Nanobody design against an IS110-like transposase domain

This site asks a binder to cover greasy side chains without stranding the charges beside them. On a largely helical surface of the target, a Bacillota transposase IS110-like N-terminal domain-containing protein, Val41, Pro66, Leu70 and Leu73 lie among acidic Asp42, Asp45 and Glu74 and basic Arg38 and Lys48. All structures here are computer models, and every effect on binding is predicted from them, not measured.

Target sequence: MEILIERCCGLDVHKKSITACIITPKGKEIRSFETLTRRLVDLVDWIKSERCSHVAMESTGDYWKPIYNLLELEDVKPIVVNAQHIKAVPGEKRM

Starting nanobody: QVQLVESGGGLVRPGGSLRLSCAASGSSIDLVYMGWYRQAPGKQRELVARISLNGRPKYADSVKGRFTISRDNAKNAVYLQMNSLKPEDTAVYYCNAIEVLYGPVEYWGQGTQVTVSS

Computed backbone of the complex, before any changes:
Amino acid sequence: MEILIERCCGLDVHKKSITACIITPKGKEIRSFETLTRRLVDLVDWIKSERCSHVAMESTGDYWKPIYNLLELEDVKPIVVNAQHIKAVPGEKRM
Amino acid sequence: QVQLVESGGGLVRPGGSLRLSCAASGSSIDLVYMGWYRQAPGKQRELVARISLNGRPKYADSVKGRFTISRDNAKNAVYLQMNSLKPEDTAVYYCNAIEVLYGPVEYWGQGTQVTVSS
Repeated sequence: MEILIERCCGLDVHKKSITACIITPKGKEIRSFETLTRRLVDLVDWIKSERCSHVAMESTGDYWKPIYNLLELEDVKPIVVNAQHIKAVPGEKRM
Repeated sequence: QVQLVESGGGLVRPGGSLRLSCAASGSSIDLVYMGWYRQAPGKQRELVARISLNGRPKYADSVKGRFTISRDNAKNAVYLQMNSLKPEDTAVYYCNAIEVLYGPVEYWGQGTQVTVSS
């Protein structure tokens, strides 16, 4: 539904990398980021610069937590899809 | 365990300047944010300025244009240049740092007093 979600980001989170796809009215862009602190900050900066209203992520294990926590600190509320720790996720985002 | 050591506070007249410094020691973990909060008597602690690992700053509206935050990632240090100081800037200033890789952890300094008075 393009009218409701004009700017969104999908994250495919792995142990050593995150593949990010941002979709806006102007198109689709894909970038890959290493799971190093500076690269995670780069990813968040990109998401914010594109003014994404929605961020969804998919991950195995707990690899999603560092980028999730960083996004919340930037007032971006991500949704974890296929999370293996559903009960822990809501409680942990309340720093 | 990260420890934050602040310096640079003091007494200054209105219109003057001070430079606060804060160094993080202990851990080699990159701190995604470093910054400063302040608390005046009878008021809640409030964000003054925060700077990301990539150098992107955020300022409280009340200090924007007068204060400049910077960081030196090689030293794990953050600095707050405070210009055009006003009596309402009087507060205890606390260094703050955040890491996210091993869970979200905030670190706080013990605070340094800044007093702006005639």

Numbering is sequential along each chain and follows no antibody scheme. Substitutions are always in the nanobody, and each mutant is made from and compared with the working design, the best so far.

Mutant 1. Pro104Arg, in CDR3, is a predicted improvement on the starting design. The proline rests against target Asn69, whereas the arginine only grazes target Leu73. Nanobody Val100 and Leu101 gain contact with target Leu73 and Thr37, respectively, while nanobody Val32 leaves the interface. Since the arginine does so little, the benefit may come from letting the loop settle differently. This becomes the working design.

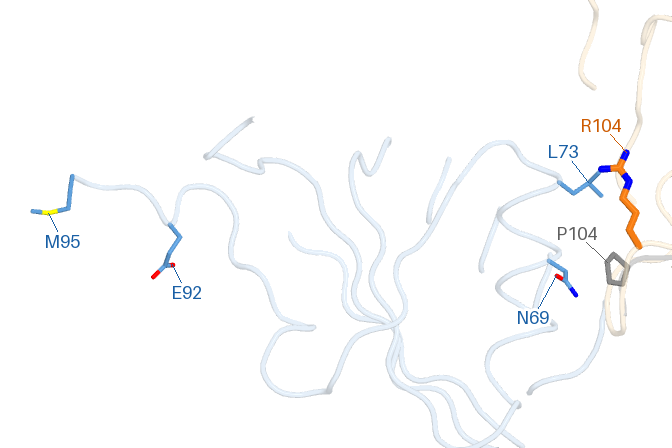
Pro104Arg near target Asn69 and Leu73, with the old side chain gray, the new one orange and target residues blue. In every panel, a dashed line is a polar contact in that particular model; the description keeps to bonds found in a majority of the models.

Mutant 2. Tyr33Glu in CDR1 and Leu53Thr in CDR2 probably leave the nanobody binding far less tightly. In the working design, Tyr33 lies against target Leu70 and Leu73 and hydrogen-bonds to Glu74, while Leu53 covers target Arg38 and Val41. The mutant cannot be placed reliably, so its contacts are unknown. An acid facing leucines and another acid is a plausible liability, but neither substitution is isolated. Both are dropped.

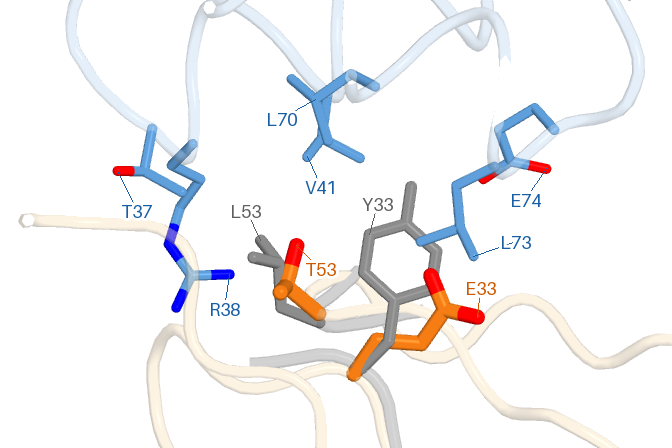
Tyr33Glu and Leu53Thr laid onto the earlier design's pose, near target Arg38, Val41, Leu70, Leu73 and Glu74.

Mutant 3. If Arg50Trp and Arg56Thr are made in CDR2, the nanobody is expected to bind far worse. Tryptophan keeps the contact that Arg50 has with target Leu73. Threonine, short and neutral, gives up the salt bridges from Arg56 to target Asp45 and Glu74 and merely brushes Asp45. Lost charge pairing is the likelier cause, though the tryptophan may contribute. Both arginines stay.

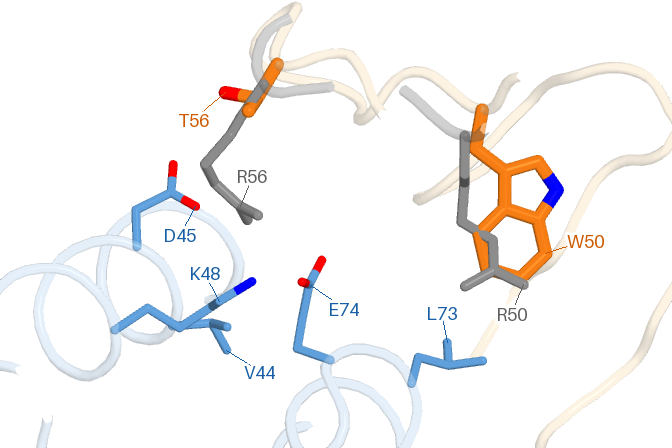
Arg50Trp and Arg56Thr with target Asp45, Lys48, Leu73 and Glu74.

Mutant 4. Predicted binding after Asp30Thr in CDR1 and Leu53Thr deteriorates sharply. Position 30 trades a backbone hydrogen bond to target Arg38 for contact with Thr37. Thr53 keeps its own backbone bond to that arginine but no longer reaches target Val41, and neighboring nanobody Asn54 loses hydrogen bonds to target Arg38 and Asp45. The pair appears to loosen this polar network and is discarded.

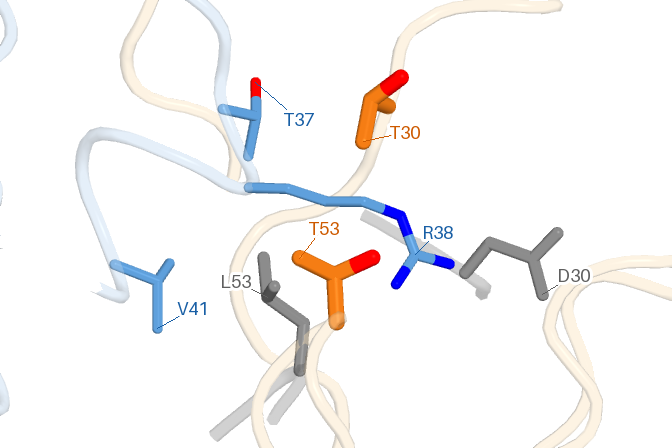
Asp30Thr and Leu53Thr beside target Thr37, Arg38 and Val41.

Mutant 5. With Ser52Asn in CDR2 and Tyr102Phe in CDR3, the target is predicted to be engaged better. The serine hardly reaches target Val41 and Glu74, while the longer asparagine sits against Val41 and hydrogen-bonds to Asp45. Phenylalanine keeps the tyrosine's contact with target Pro66. An amide donating to a carboxylate is the more visible gain, although the substitutions are not tested apart. Both enter the working design.

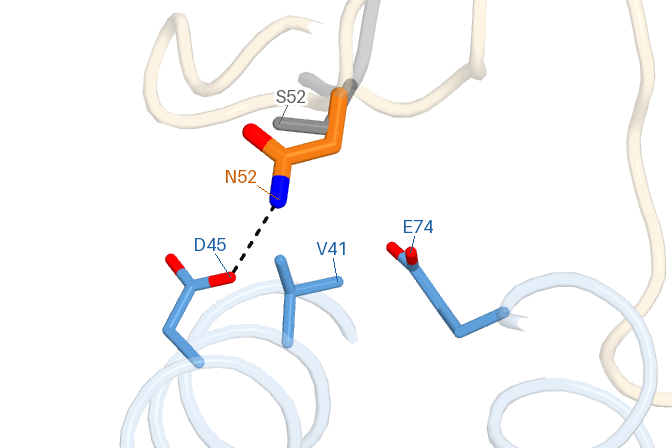
Ser52Asn among target Val41, Asp45 and Glu74.

Mutant 6. Leu53Tyr with Leu101Phe in CDR3 is a large predicted regression. Tyr53 still covers target Arg38 and Val41, but hydrogen-bonds to the backbone of Thr37 in place of the leucine's backbone bond to Arg38. Phe101 reaches target Leu40 while giving up Leu70 and a backbone bond to Asn69. Nanobody Asp30 and Asn54 also lose their bonds to target Arg38, suggesting that the bulky rings displace useful polar contacts. Neither is kept.

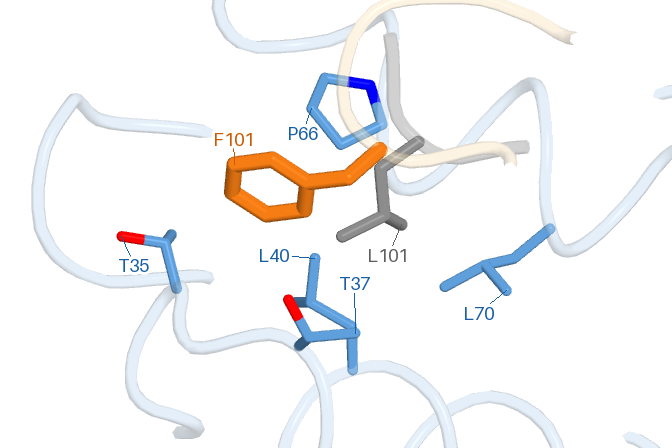
Leu101Phe near target Thr37, Leu40, Pro66 and Leu70.

Mutant 7. Val32Pro, in CDR1, probably leaves the nanobody binding about as tightly. The valine has no consistent partner by this stage, and the proline meets target Thr37 and Leu70. However, the backbones of nanobody Asp30 and Leu53 lose their hydrogen bonds to target Arg38, so gains and losses may cancel. The working design keeps valine.

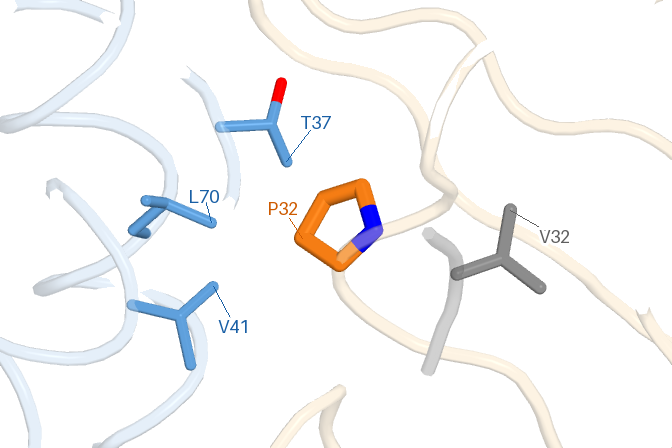
Val32Pro with target Thr37, Val41 and Leu70.

Mutant 8. If Tyr33Trp and the CDR3 substitution Gly103Ile are made, binding is expected to be much worse. Tryptophan retains target Leu70, Leu73 and the hydrogen bond to Glu74, and adds Val41. Isoleucine finds no lasting partner where glycine skims target Asn69. Nanobody Leu53 and Val100 lose backbone bonds to target Arg38 and Asn69, respectively. The larger ring may crowd its neighbors, or CDR3 may need glycine's flexibility. Both substitutions are set aside.

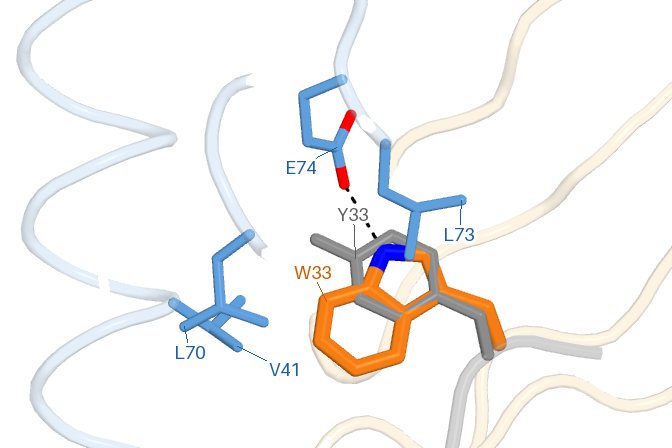
Tyr33Trp against target Val41, Leu70, Leu73 and Glu74.

Mutant 9. Computed binding after Leu101Asp and Arg104Thr, both in CDR3, improves. Aspartate keeps the backbone hydrogen bond to target Asn69 but sheds the leucine's contacts with Thr37, Pro66 and Leu70. Position 104 stays marginal, brushing target Asn69 instead of Leu73. The gain seems indirect, as nanobody Phe102 now also lies against target Asp62 and Lys65, and nanobody Asn52 adds a hydrogen bond to target Glu74. The pair is carried forward.

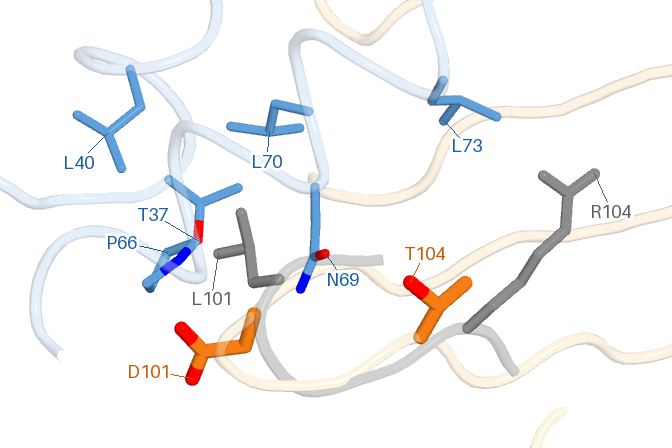
Leu101Asp and Arg104Thr near target Thr37, Pro66, Asn69, Leu70 and Leu73.

Mutant 10. With Tyr33Gln in place, the target is predicted to be engaged far worse. Glutamine loses the ring's contacts with target Leu70 and Leu73 and only skims Glu74, without the hydrogen bond. Nanobody Asn52 and Asn54 also lose bonds, to target Glu74 and Arg38, respectively. This lone substitution suggests that the tyrosine both covers the leucines and steadies CDR2, so it stays.

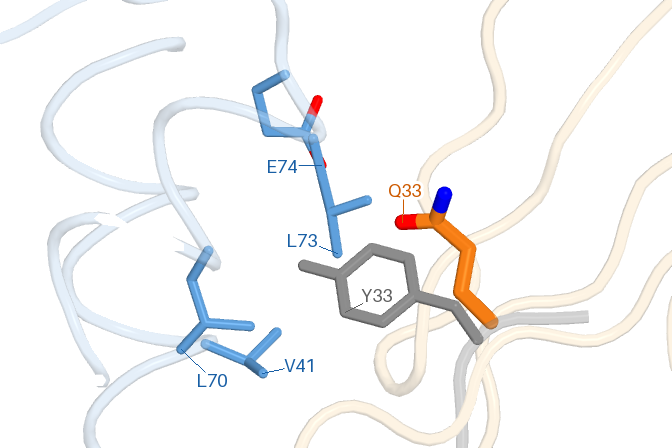
Tyr33Gln facing target Leu70, Leu73 and Glu74.

Mutant 11. Phe102His is a predicted regression from the working design. Phenylalanine nestles among target Asp62, Tyr63, Lys65 and Pro66, with its backbone hydrogen-bonded to Asn69. Histidine holds none of these steadily, and adjacent nanobody Asp101 swaps its bond to target Asn69 for one to Thr37. A smaller, more polar ring seems less suited to this patch. Phenylalanine is retained.

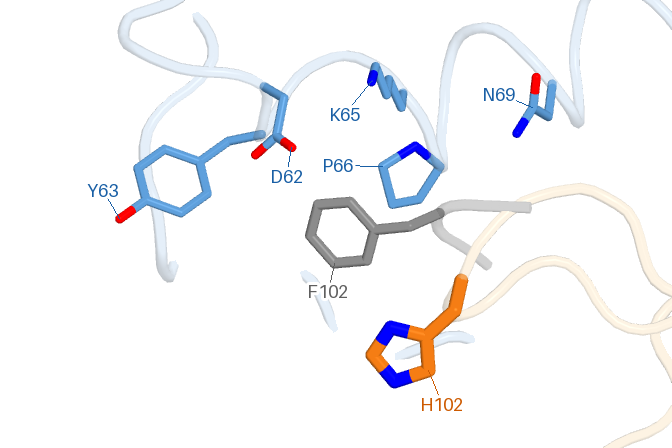
Phe102His by target Asp62, Tyr63, Lys65, Pro66 and Asn69.

Mutant 12. Asp30Glu and Tyr33Met probably leave the nanobody binding much less tightly. The longer glutamate adds a salt bridge to target Arg38 while keeping the backbone bond. Methionine preserves contact with target Leu73 but loses Leu70 and Glu74. A flexible hydrophobic chain apparently cannot stand in for the tyrosine, even with a new ion pair nearby. Neither is adopted.

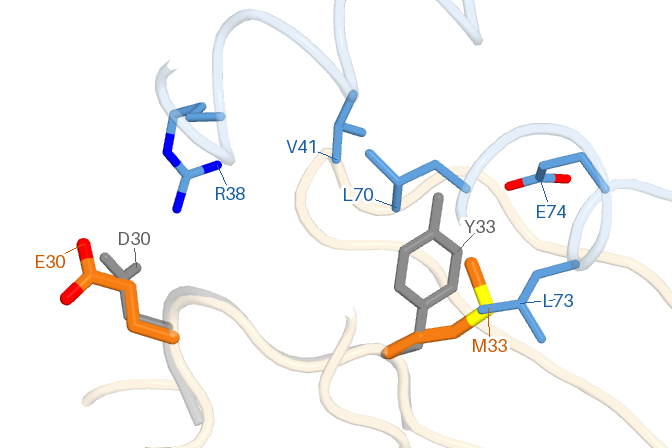
Asp30Glu and Tyr33Met with target Arg38, Leu70, Leu73 and Glu74.

Mutant 13. If Tyr33Phe and Phe102Ser are made, the nanobody is expected to bind worse. Phe33 still touches target Leu73 and Glu74, but loses Leu70 and has no hydroxyl for the hydrogen bond. Ser102 keeps only the backbone bond to target Asn69. The decline is milder than in the earlier mutants at position 33, hinting that a ring of this size preserves part of the tyrosine's role. The working design is unchanged.

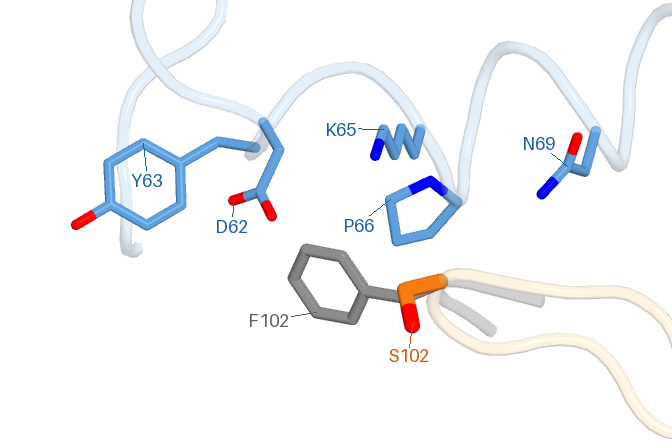
Phe102Ser near target Asp62, Tyr63, Lys65, Pro66 and Asn69.

Mutant 14. Modelled binding after Lys58Asn in CDR2 and Phe102Gly deteriorates greatly. Neutral asparagine forfeits the lysine's salt bridge to target Asp75, and glycine loses both the ring's contacts around target Pro66 and the backbone bond to Asn69. Nanobody Tyr33 also slips off target Leu70. Releasing separate anchors together plausibly explains the size of the drop, though their shares are unknown. Both are rejected.

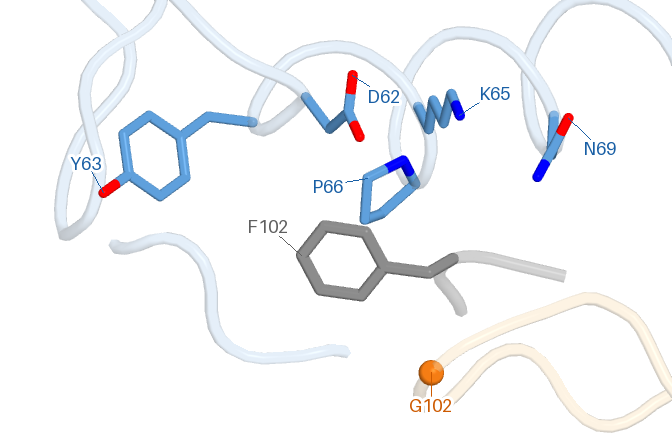
Phe102Gly near target Asp62, Tyr63, Lys65, Pro66 and Asn69.

Mutant 15. With Leu53Tyr and Thr104Asn in place, the target is predicted to be engaged much worse. This time Tyr53 keeps target Val41 and hydrogen-bonds to Asp45, abandoning Thr37 and Arg38. Asn104 remains at the fringe, near target Asn69 and Leu73. Nanobody Asp30 and Asn54 lose their bonds to target Arg38, as in mutant 6, which casts suspicion on the shared tyrosine. The pair is dropped.

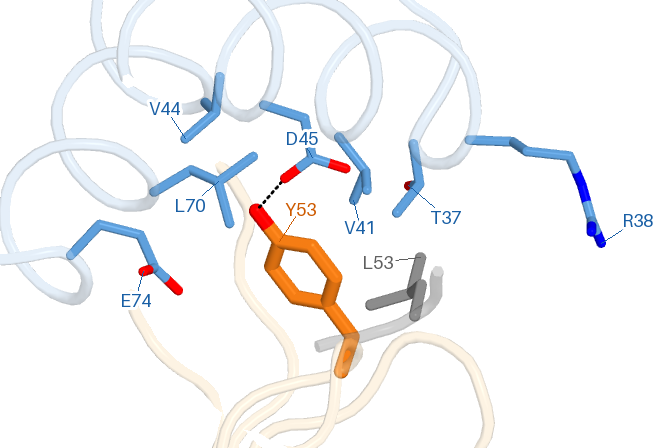
Leu53Tyr among target Thr37, Arg38, Val41 and Asp45.

Mutant 16. Tyr33Gly with Leu53Tyr is a large predicted regression. Glycine has no side chain to cover target Leu70 and Leu73 or reach Glu74, and Tyr53 retains only target Val41. The nanobody shifts on the target, presumably because both CDR1 and CDR2 have lost support. The working design stands.

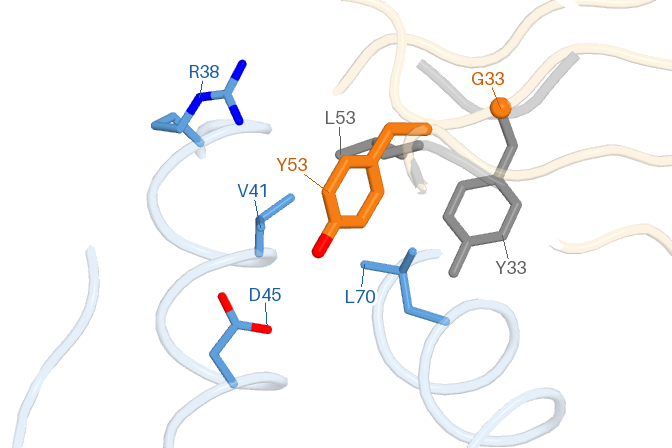
Tyr33Gly and Leu53Tyr near target Arg38, Val41, Asp45 and Leu70, with the old nanobody laid onto the new pose.

Mutant 17. Arg56Val probably leaves the nanobody binding far less tightly. Valine removes a positive charge from beside target Lys48, but it forfeits the salt bridges to Asp45 and Glu74 and scarcely reaches Asp45. Some CDR3 contacts with target Asp62 and Asn69 also disappear. In line with mutant 3, pairing with the acids appears to outweigh any repulsion from the lysine. Arginine stays.

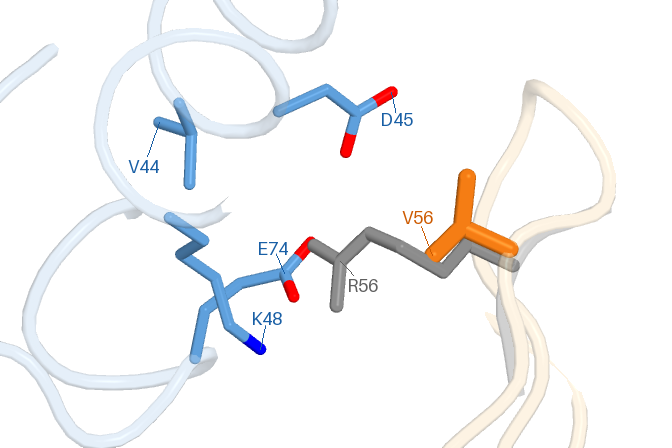
Arg56Val with target Val44, Asp45, Lys48 and Glu74.

The best design overall is mutant 9, which differs from the start by Ser52Asn, Leu101Asp, Tyr102Phe and Pro104Thr. It is predicted to bind far better than the starting nanobody, and its interface is modelled with confidence.

Final nanobody: QVQLVESGGGLVRPGGSLRLSCAASGSSIDLVYMGWYRQAPGKQRELVARINLNGRPKYADSVKGRFTISRDNAKNAVYLQMNSLKPEDTAVYYCNAIEVDFGTVEYWGQGTQVTVSS

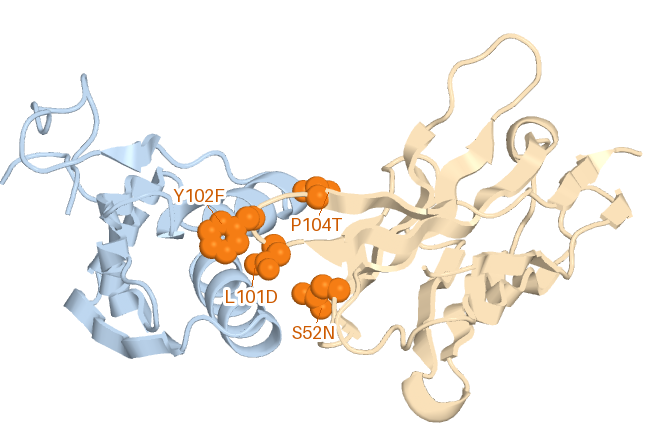
The whole final complex, with the target pale blue, the nanobody pale orange and side chains that differ from the start as orange spheres.

For this target, the predictions favor aromatic rings on the nonpolar patches, with polar groups matched to the surrounding charges. Nanobody position 33 is best served by tyrosine, whose ring covers target Leu70 and Leu73 while its hydroxyl can reach Glu74. Position 102 favors phenylalanine against the target stretch from Asp62 to Pro66, with the CDR3 backbone bonded to target Asn69.

In CDR2, the predictions favor a long, positive side chain at 56 for target Asp45 and Glu74, and amides at 52 and 54 for the network spanning target Arg38, Asp42, Asp45 and Glu74. Leucine at 53 fits over target Thr37, Arg38 and Val41, and lysine at 58 pairs with target Asp75, though neither is changed alone. Small polar residues are accommodated at 101 and 104.

The models argue against replacing Tyr33, putting short neutral residues at 56, or making 102 small or polar, and every mutant with threonine or tyrosine at 53 fares poorly. Extra hydrophobic contact or a new salt bridge brings no predicted gain in these mutants when established hydrogen bonds are lost along the way.